# Editing a minibinder against a bacterial ABM domain-containing protein

The starting design is an 87-residue helical minibinder, and its target is a bacterial ABM domain-containing protein.

Target sequence: MVIELLRFKVTPELRENYIQKDAEIWTTALAKYPGFLGKEVWINPHNTTEVIFIVRWETKEQWQAIPQADLQAIEKNFAQAFGDNYELLELAEYQVRKFAN

Starting design: NKLAKKKKKGIKVVEKAVELEEKGDVSEEEKKLVREHGKKVKEIIEKYDDAKEIFKEIKKVHKEAGKDSDLRVFVRFMARQVVHEFN

Predicted structure:
């Protein structure tokens, strides 16, 4: 299992709409692909601008198999629905070695 | 070697992103800007070896897009996809 971590900055006034549009557009689209295991959205009670996405994939190969044209189209749809007032702060990838029971 | 392979994949990501953006309903002026920003991102990929440094430099290109919303979206997308090849 592979985890993608994405950390974003968004104004507090837009944060809930940002999370809603992400779920409606990005999460809904990704759920159609083989190997998608789910997505969590984390907020930081001490920093109201922060939104973290934790995306789980069965394998890296399945995640890498998503056509770039599809990803670029999804991002354009998201931008049309939400706008572009958010900042990508961090990208990270992790491999799971031991699963919780 | 593995680094050279990652750089080649990152360059292909940028070239594909530019191609796809140019196929849209965009002006010749916007196509020029897309190609210019794509070139800047490719130069960053060639110059730097570390994913975090590459990300940091691409964010500068994103900031340079200014008020052009479509160009900001395009560059942010490239930042995500390019850095993914280096992880």
């Amino acid at each position: 299992m592979v985890i993608e971590l994405l950390r974003f900055k968004v104004t507090p006034e837009l944060r809930e709409n940002y999370i809603q549009k992400d779920a409606e557009i990005w999460t809904t689209a990704l759920a159609k692909y083989p190997g998608f295991l789910g997505k969590e959205v984390w907020i930081n009670p001490h920093n109201t601008t922060e939104v973290i996405f934790i995306v789980r994939w069965e394998t890296k190969e399945q995640w890498q198999a998503i056509p770039q044209a599809d990803l670029q189209a999804i991002e354009k749809n998201f931008a049309q629905a939400f706008g572009d007032n958010y900042e990508l702060l961090e990208l990270a990838e992790y491999q799971v070695r031991k699963f919780a029971n | 070697n593995k680094l050279a392979k990652k750089k080649k994949k990152g360059i292909k990501v940028v070239e594909k992103a530019v191609e796809l953006e140019e196929k849209g309903d965009v002006s010749e002026e916007e196509k020029k800007l897309v190609r210019e920003h794509g070139k800047k991102v490719k130069e960053i990929i060639e110059k730097y070896d570390d994913a975090k440094e590459i990300f940091k430099e691409i964010k500068k290109v994103h900031k340079e897009a200014g008020k052009d919303s479509d160009l900001r979206v395009f560059v942010r997308f490239m930042a995500r996809q390019v850095v993914h090849e280096f992880n």

All structures here are modelled, and every verdict on binding comes from a calculation rather than an experiment.

Binder helix 1 lies against a target helix at Q68, A69 and Q72. On binder helix 3, F55 and K59 meet the target strand running from E87 to L89. Helix 4 spans both regions, reaching from the target's D84 and Y86 to its E4, W63 and L91.

Each mutant is made from the parent sequence, the best design so far, and compared with it. Edits always name binder residues.

## Mutant 1

Problem: What does V73->K do in helix 4?

Solution: Computed binding goes down sharply. Valine packs against the target's A79, and lysine also reaches D84. However, binder E21, K59 and R76 lose hydrogen bonds, suggesting that the long, charged side chain unsettles the fit.

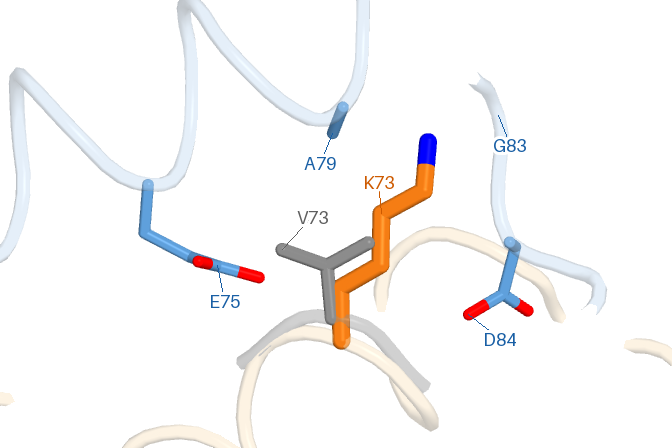
V73->K near target E75, A79, G83 and D84, with the old side chain gray, the new one orange and target residues blue. Dashes in these pictures mark polar contacts in a single prediction; the text goes by what most predictions agree on, which may be fewer bonds.

## Mutant 2

Problem: How does F74->W fare in helix 4?

Solution: It is expected to reduce affinity. Either ring only grazes target Q72, but binder A17 and E21 lose their hydrogen bonds to that residue. The extra bulk may nudge helix 1 aside.

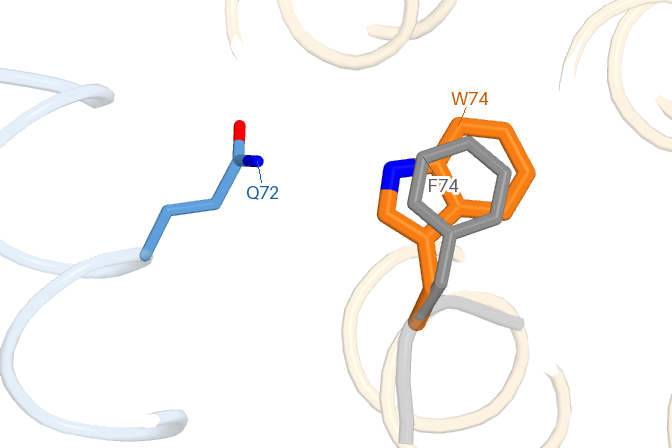
F74->W beside target Q72.

## Mutant 3

Problem: What follows from F77->I?

Solution: Predicted affinity falls steeply. Phenylalanine lies across target Q68, L71, Q72 and E75, while isoleucine reaches only Q72 and E75. Helix 1 also loses its hydrogen bonds to Q72. Hydrophobicity without the ring's reach seems insufficient.

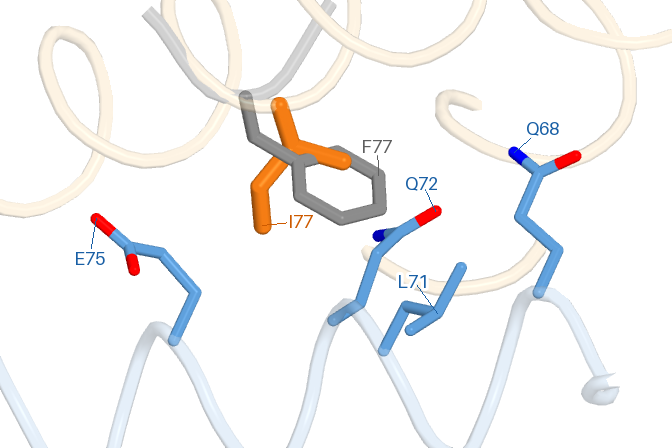
F77->I with target Q68, L71, Q72 and E75.

## Mutant 4

Problem: What about F77->I/R80->H?

Solution: Computed binding again goes far down. Histidine replaces arginine's salt bridge to target E4 with a hydrogen bond, keeping L91 but losing L6. Since F77->I alone causes a large drop, histidine's own effect is unclear.

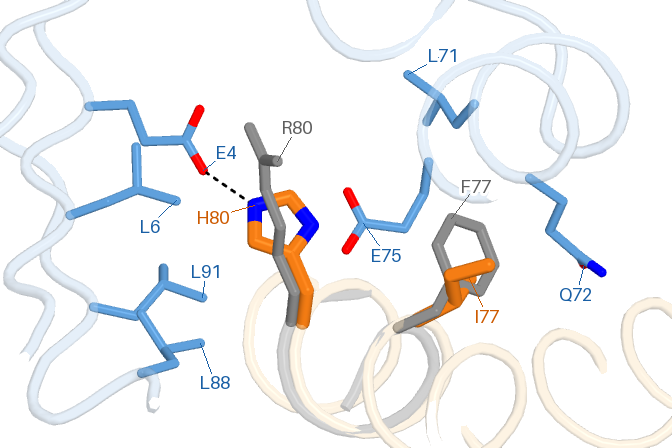
F77->I/R80->H with target E4, L6, L71, Q72, E75, L88 and L91.

## Mutant 5

Problem: How does R80->P affect the design?

Solution: It is expected to reduce affinity greatly. Proline touches target L88 instead of E4, L6 and L91, and the binder shifts position. Lacking a backbone NH, proline probably distorts helix 4.

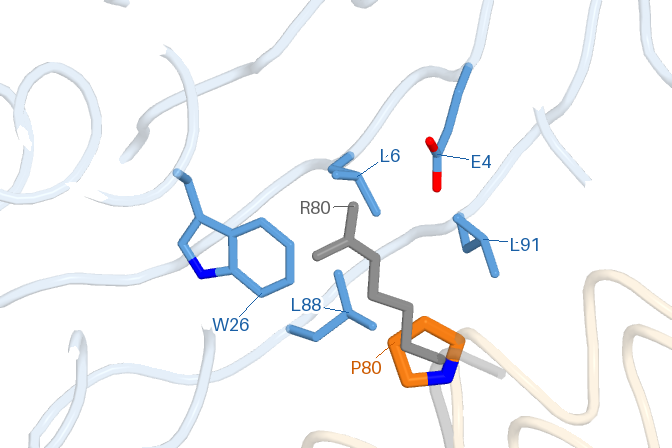
R80->P with target E4, L6, W26, L88 and L91.

## Mutant 6

Problem: What happens with L20->Q/R80->V?

Solution: The pair is expected to enhance affinity, and this mutant becomes the parent sequence. Glutamine keeps leucine's packing on target A69 and Q72. Valine retains L91 while giving up L6 and the E4 salt bridge. A compact nonpolar group may suit this leucine-rich surface, but neither edit is tested alone.

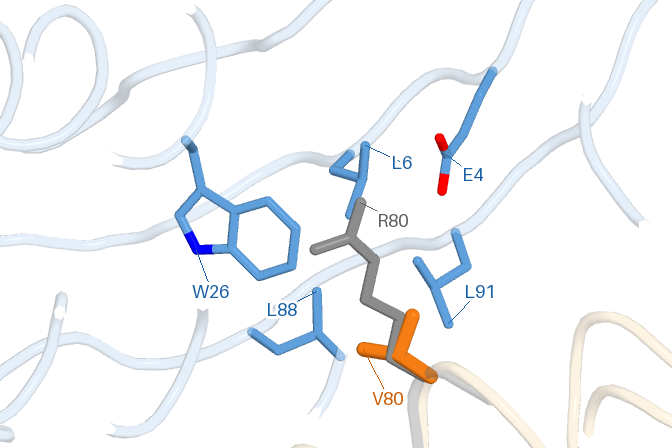
R80->V with target E4, L6, W26, L88 and L91.

## Mutant 7

Problem: How does A17->E/H84->R compare?

Solution: Computed binding drops a long way. Alanine's backbone hydrogen bond to target Q72 gives way to glutamate's bonds with Q68 and Q72, while binder V13 and Q20 lose contacts there. Arginine still packs on target W63 but lacks the hydrogen bond to E4 that H84 makes in the parent sequence. Either edit could be responsible.

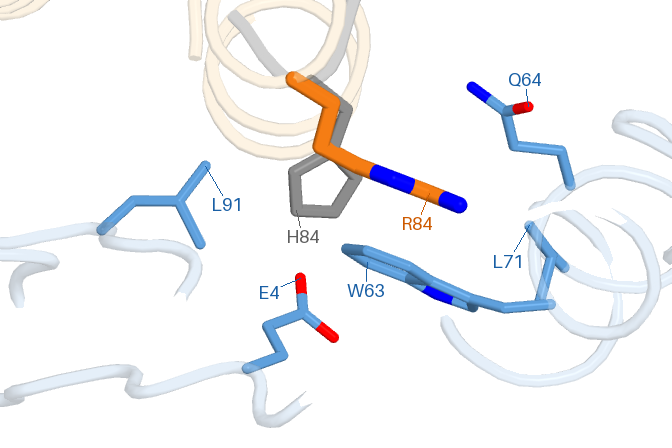
H84->R with target E4, W63, Q64, L71 and L91.

## Mutant 8

Problem: What is the effect of F77->D/V83->L?

Solution: Predicted affinity plunges, and the binder cannot be placed reliably. In the parent sequence, V83 rests on target L91 and F77 covers L71. A short acid near L71 and E75 is a plausible cause, though the larger leucine may contribute.

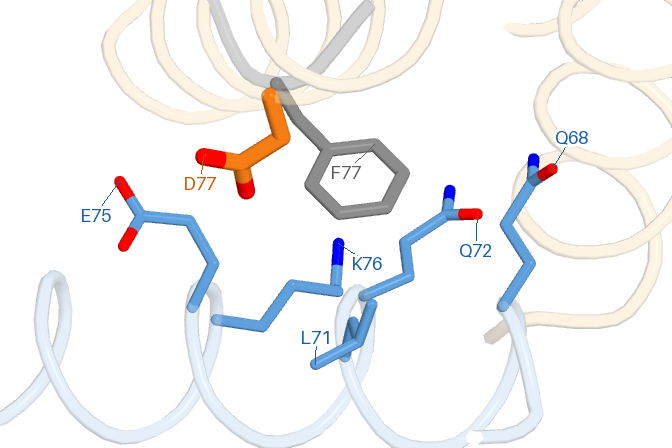
F77->D overlaid on the parent sequence's pose, with target Q68, L71, Q72, E75 and K76.

## Mutant 9

Problem: What does A17->R/Q81->L bring?

Solution: Computed binding goes down heavily, with no trustworthy model of the complex. Beforehand, Q81 only skims target L71, while A17 sits close enough for its backbone to bond with Q72. Arginine may not fit there, but the edits cannot be separated.

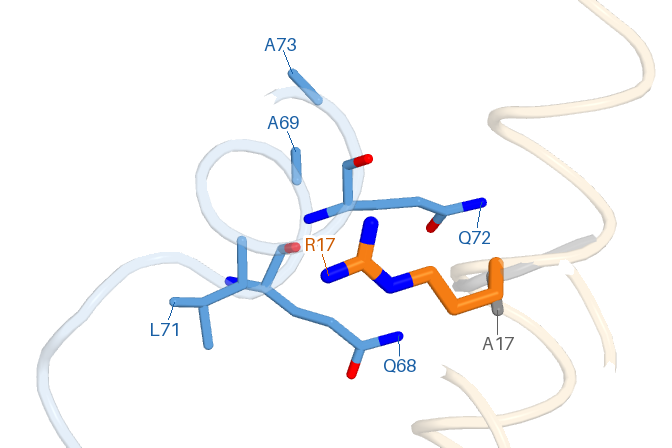
A17->R overlaid on the parent sequence's pose, with target Q68, A69, L71, Q72 and A73.

## Mutant 10

Problem: How does F55->V/V80->F turn out?

Solution: A large reduction in affinity is expected. F80 adds target L6 and L88 to valine's contact with L91. However, V55 loses the ring's packing on L88 and L89, and binder K59 loses its salt bridge to E87. Helix 3 may have come loose, or F80 may be too bulky.

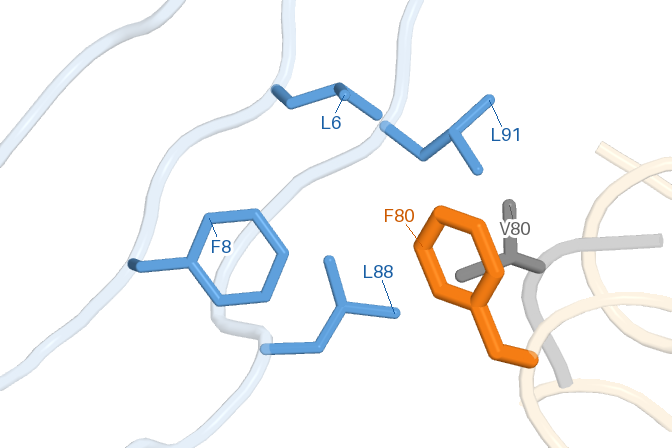
V80->F with target L6, F8, L88 and L91.

## Mutant 11

Problem: What comes of F77->Q?

Solution: Computed binding goes down markedly. Like isoleucine, glutamine touches target Q72 and E75 but misses Q68 and L71. Binder K16, E21 and H84 also lose contacts, consistent with the ring steadying the wider interface.

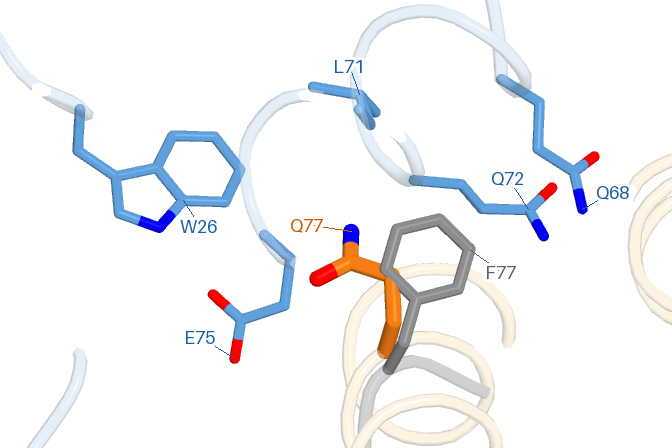
F77->Q with target W26, Q68, L71, Q72 and E75.

## Mutant 12

Problem: What does A79->Q do in binder helix 4?

Solution: Computed binding goes up, making this the new parent sequence. Alanine hardly reaches target L91, whereas glutamine packs against L88. Binder F55, K59 and H84 gain packing on target E90, E87 and L91, respectively. The longer side chain seems to fill a gap beside the strand.

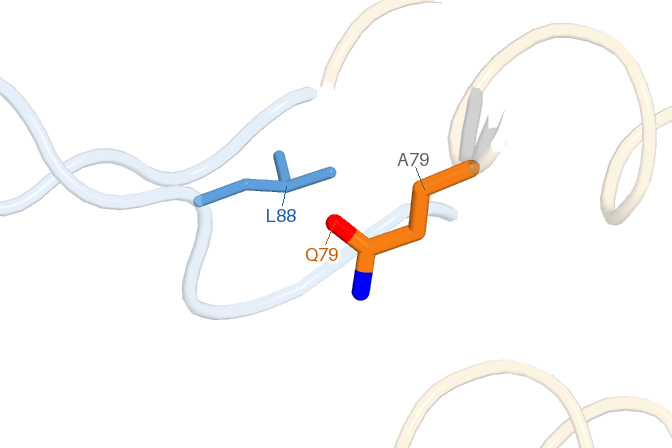
A79->Q beside target L88.

## Mutant 13

Problem: How does K16->R/A17->H perform?

Solution: It is expected to reduce affinity substantially. Arginine packs on target Q68 as lysine does, and histidine adds packing and hydrogen bonds with Q68 and Q72. Yet binder E21 loses its bond to Q72, and F77 leaves Q68. Histidine may crowd these neighbours, although it is not tested alone.

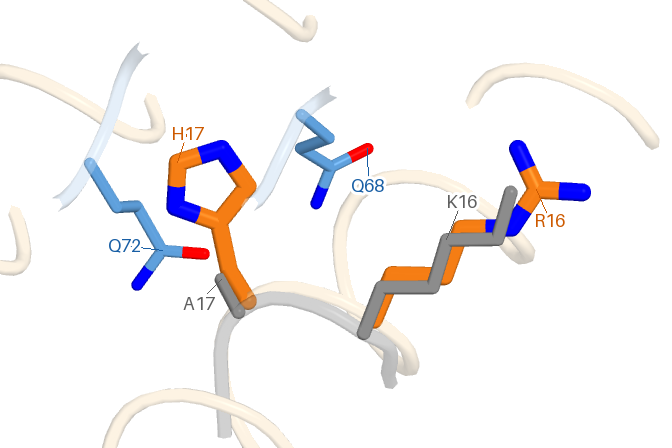
K16->R/A17->H with target Q68 and Q72.

## Mutant 14

Problem: Where does Q20->H leave the design?

Solution: Computed binding is essentially unchanged, and the parent sequence stays. Histidine packs on target A69 and Q72 just as glutamine and leucine do, so this position appears tolerant.

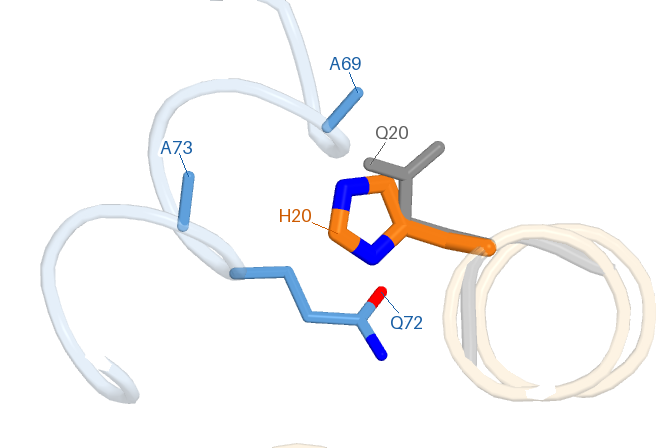
Q20->H with target A69, Q72 and A73.

## Mutant 15

Problem: What results from A17->K/R72->K?

Solution: Predicted affinity falls drastically, and no dependable binding arrangement emerges. Lysine at 17 may crowd target Q72, which alanine approaches closely. Lysine at 72 keeps its charge but may not reproduce arginine's salt bridge to target D84. Their shares of the loss are unknown.

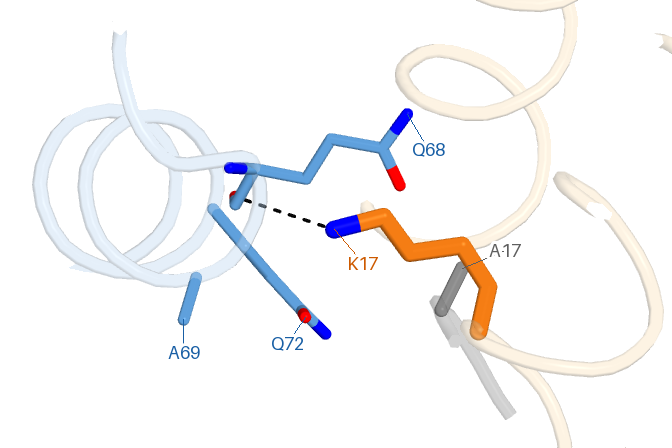
A17->K with target Q68, A69 and Q72.

## Mutant 16

Problem: How does F55->R/R76->K play out?

Solution: Computed binding goes down severely. R55 makes no lasting contact where phenylalanine covers target L88, L89 and E90, and binder K59 lets go of E87 and L88. Binder K76 keeps arginine's packing on target Y86 and its bonds to the D84 and Y86 backbone, losing the bond to the Y86 side chain. The larger disruption surrounds position 55.

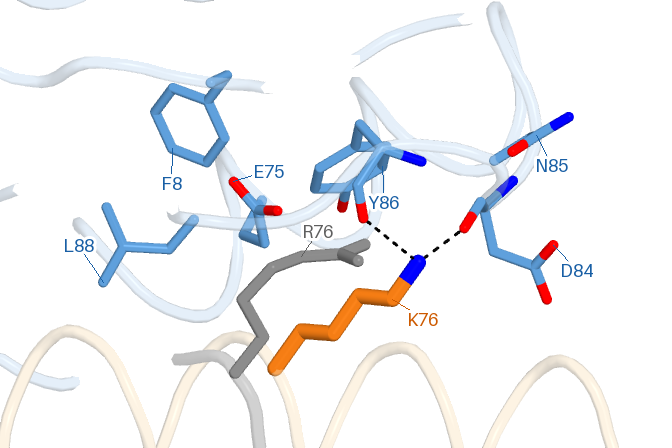
R76->K with target F8, E75, D84, N85, Y86 and L88.

## Mutant 17

Problem: What about R76->K/N87->I?

Solution: Computed binding holds roughly level, so the parent sequence is kept. Lysine behaves as in the previous mutant. Isoleucine packs on target L91 and A92, which asparagine merely brushes. Unless that offsets a loss, lysine is tolerated, pointing to F55->R as the likelier cause of the previous drop.

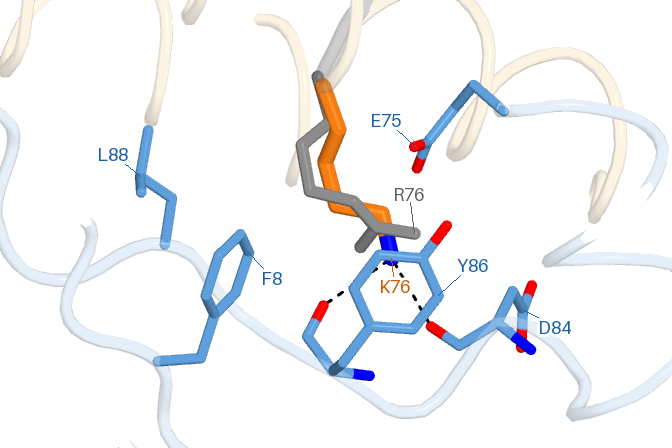
R76->K with target F8, E75, D84, Y86 and L88.

## Mutant 18

Problem: What does R76->D do?

Solution: It is expected to reduce affinity. Aspartate loses arginine's packing and hydrogen bonds around target D84 and Y86. It also puts negative charge near target E75, which probably repels it.

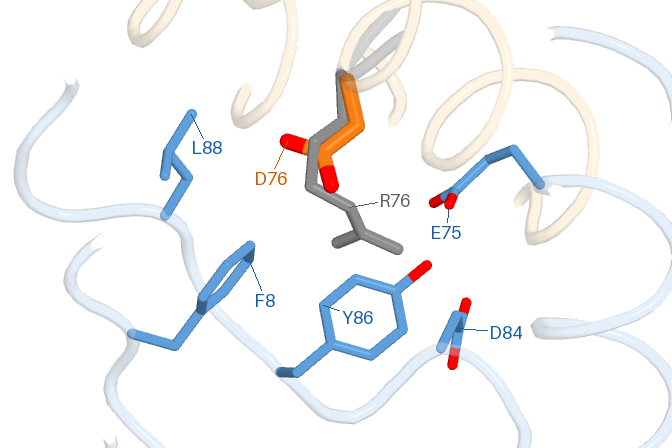
R76->D with target F8, E75, D84, Y86 and L88.

## What this target wants from a binder

The best design is mutant 12, carrying L20->Q/A79->Q/R80->V. Its interface is modelled with confidence, and it is predicted to bind better than the starting design.

Final design: NKLAKKKKKGIKVVEKAVEQEEKGDVSEEEKKLVREHGKKVKEIIEKYDDAKEIFKEIKKVHKEAGKDSDLRVFVRFMQVQVVHEFN

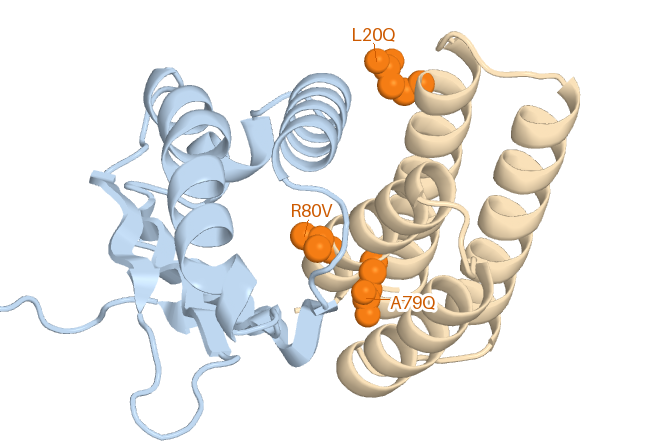
The final complex, with the target pale blue, the binder pale orange and side chains that differ from the start as orange spheres.

The predictions favor phenylalanine at binder position 77, against target Q68, L71 and Q72, and glutamine at 79, against L88. They favor a long, positive side chain at 76 to bond with the backbone of target D84 and Y86. Valine does well at 73 and, alongside Q20, at 80. Position 20 also accepts histidine.

Evidence from paired edits more tentatively favors small A17 beside target Q72, aromatic F55 on L88 and L89, and H84 by E4 and W63. The final model also keeps salt bridges from binder E21, K59 and R72 to target K76, E87 and D84, respectively.

The predictions argue against proline at 80, an acid at 76, lysine at 73, tryptophan at 74 and removing the ring at 77. Above all, they disfavor new contacts that come at the cost of hydrogen bonds to target Q72 or the hold on the E87–L89 strand.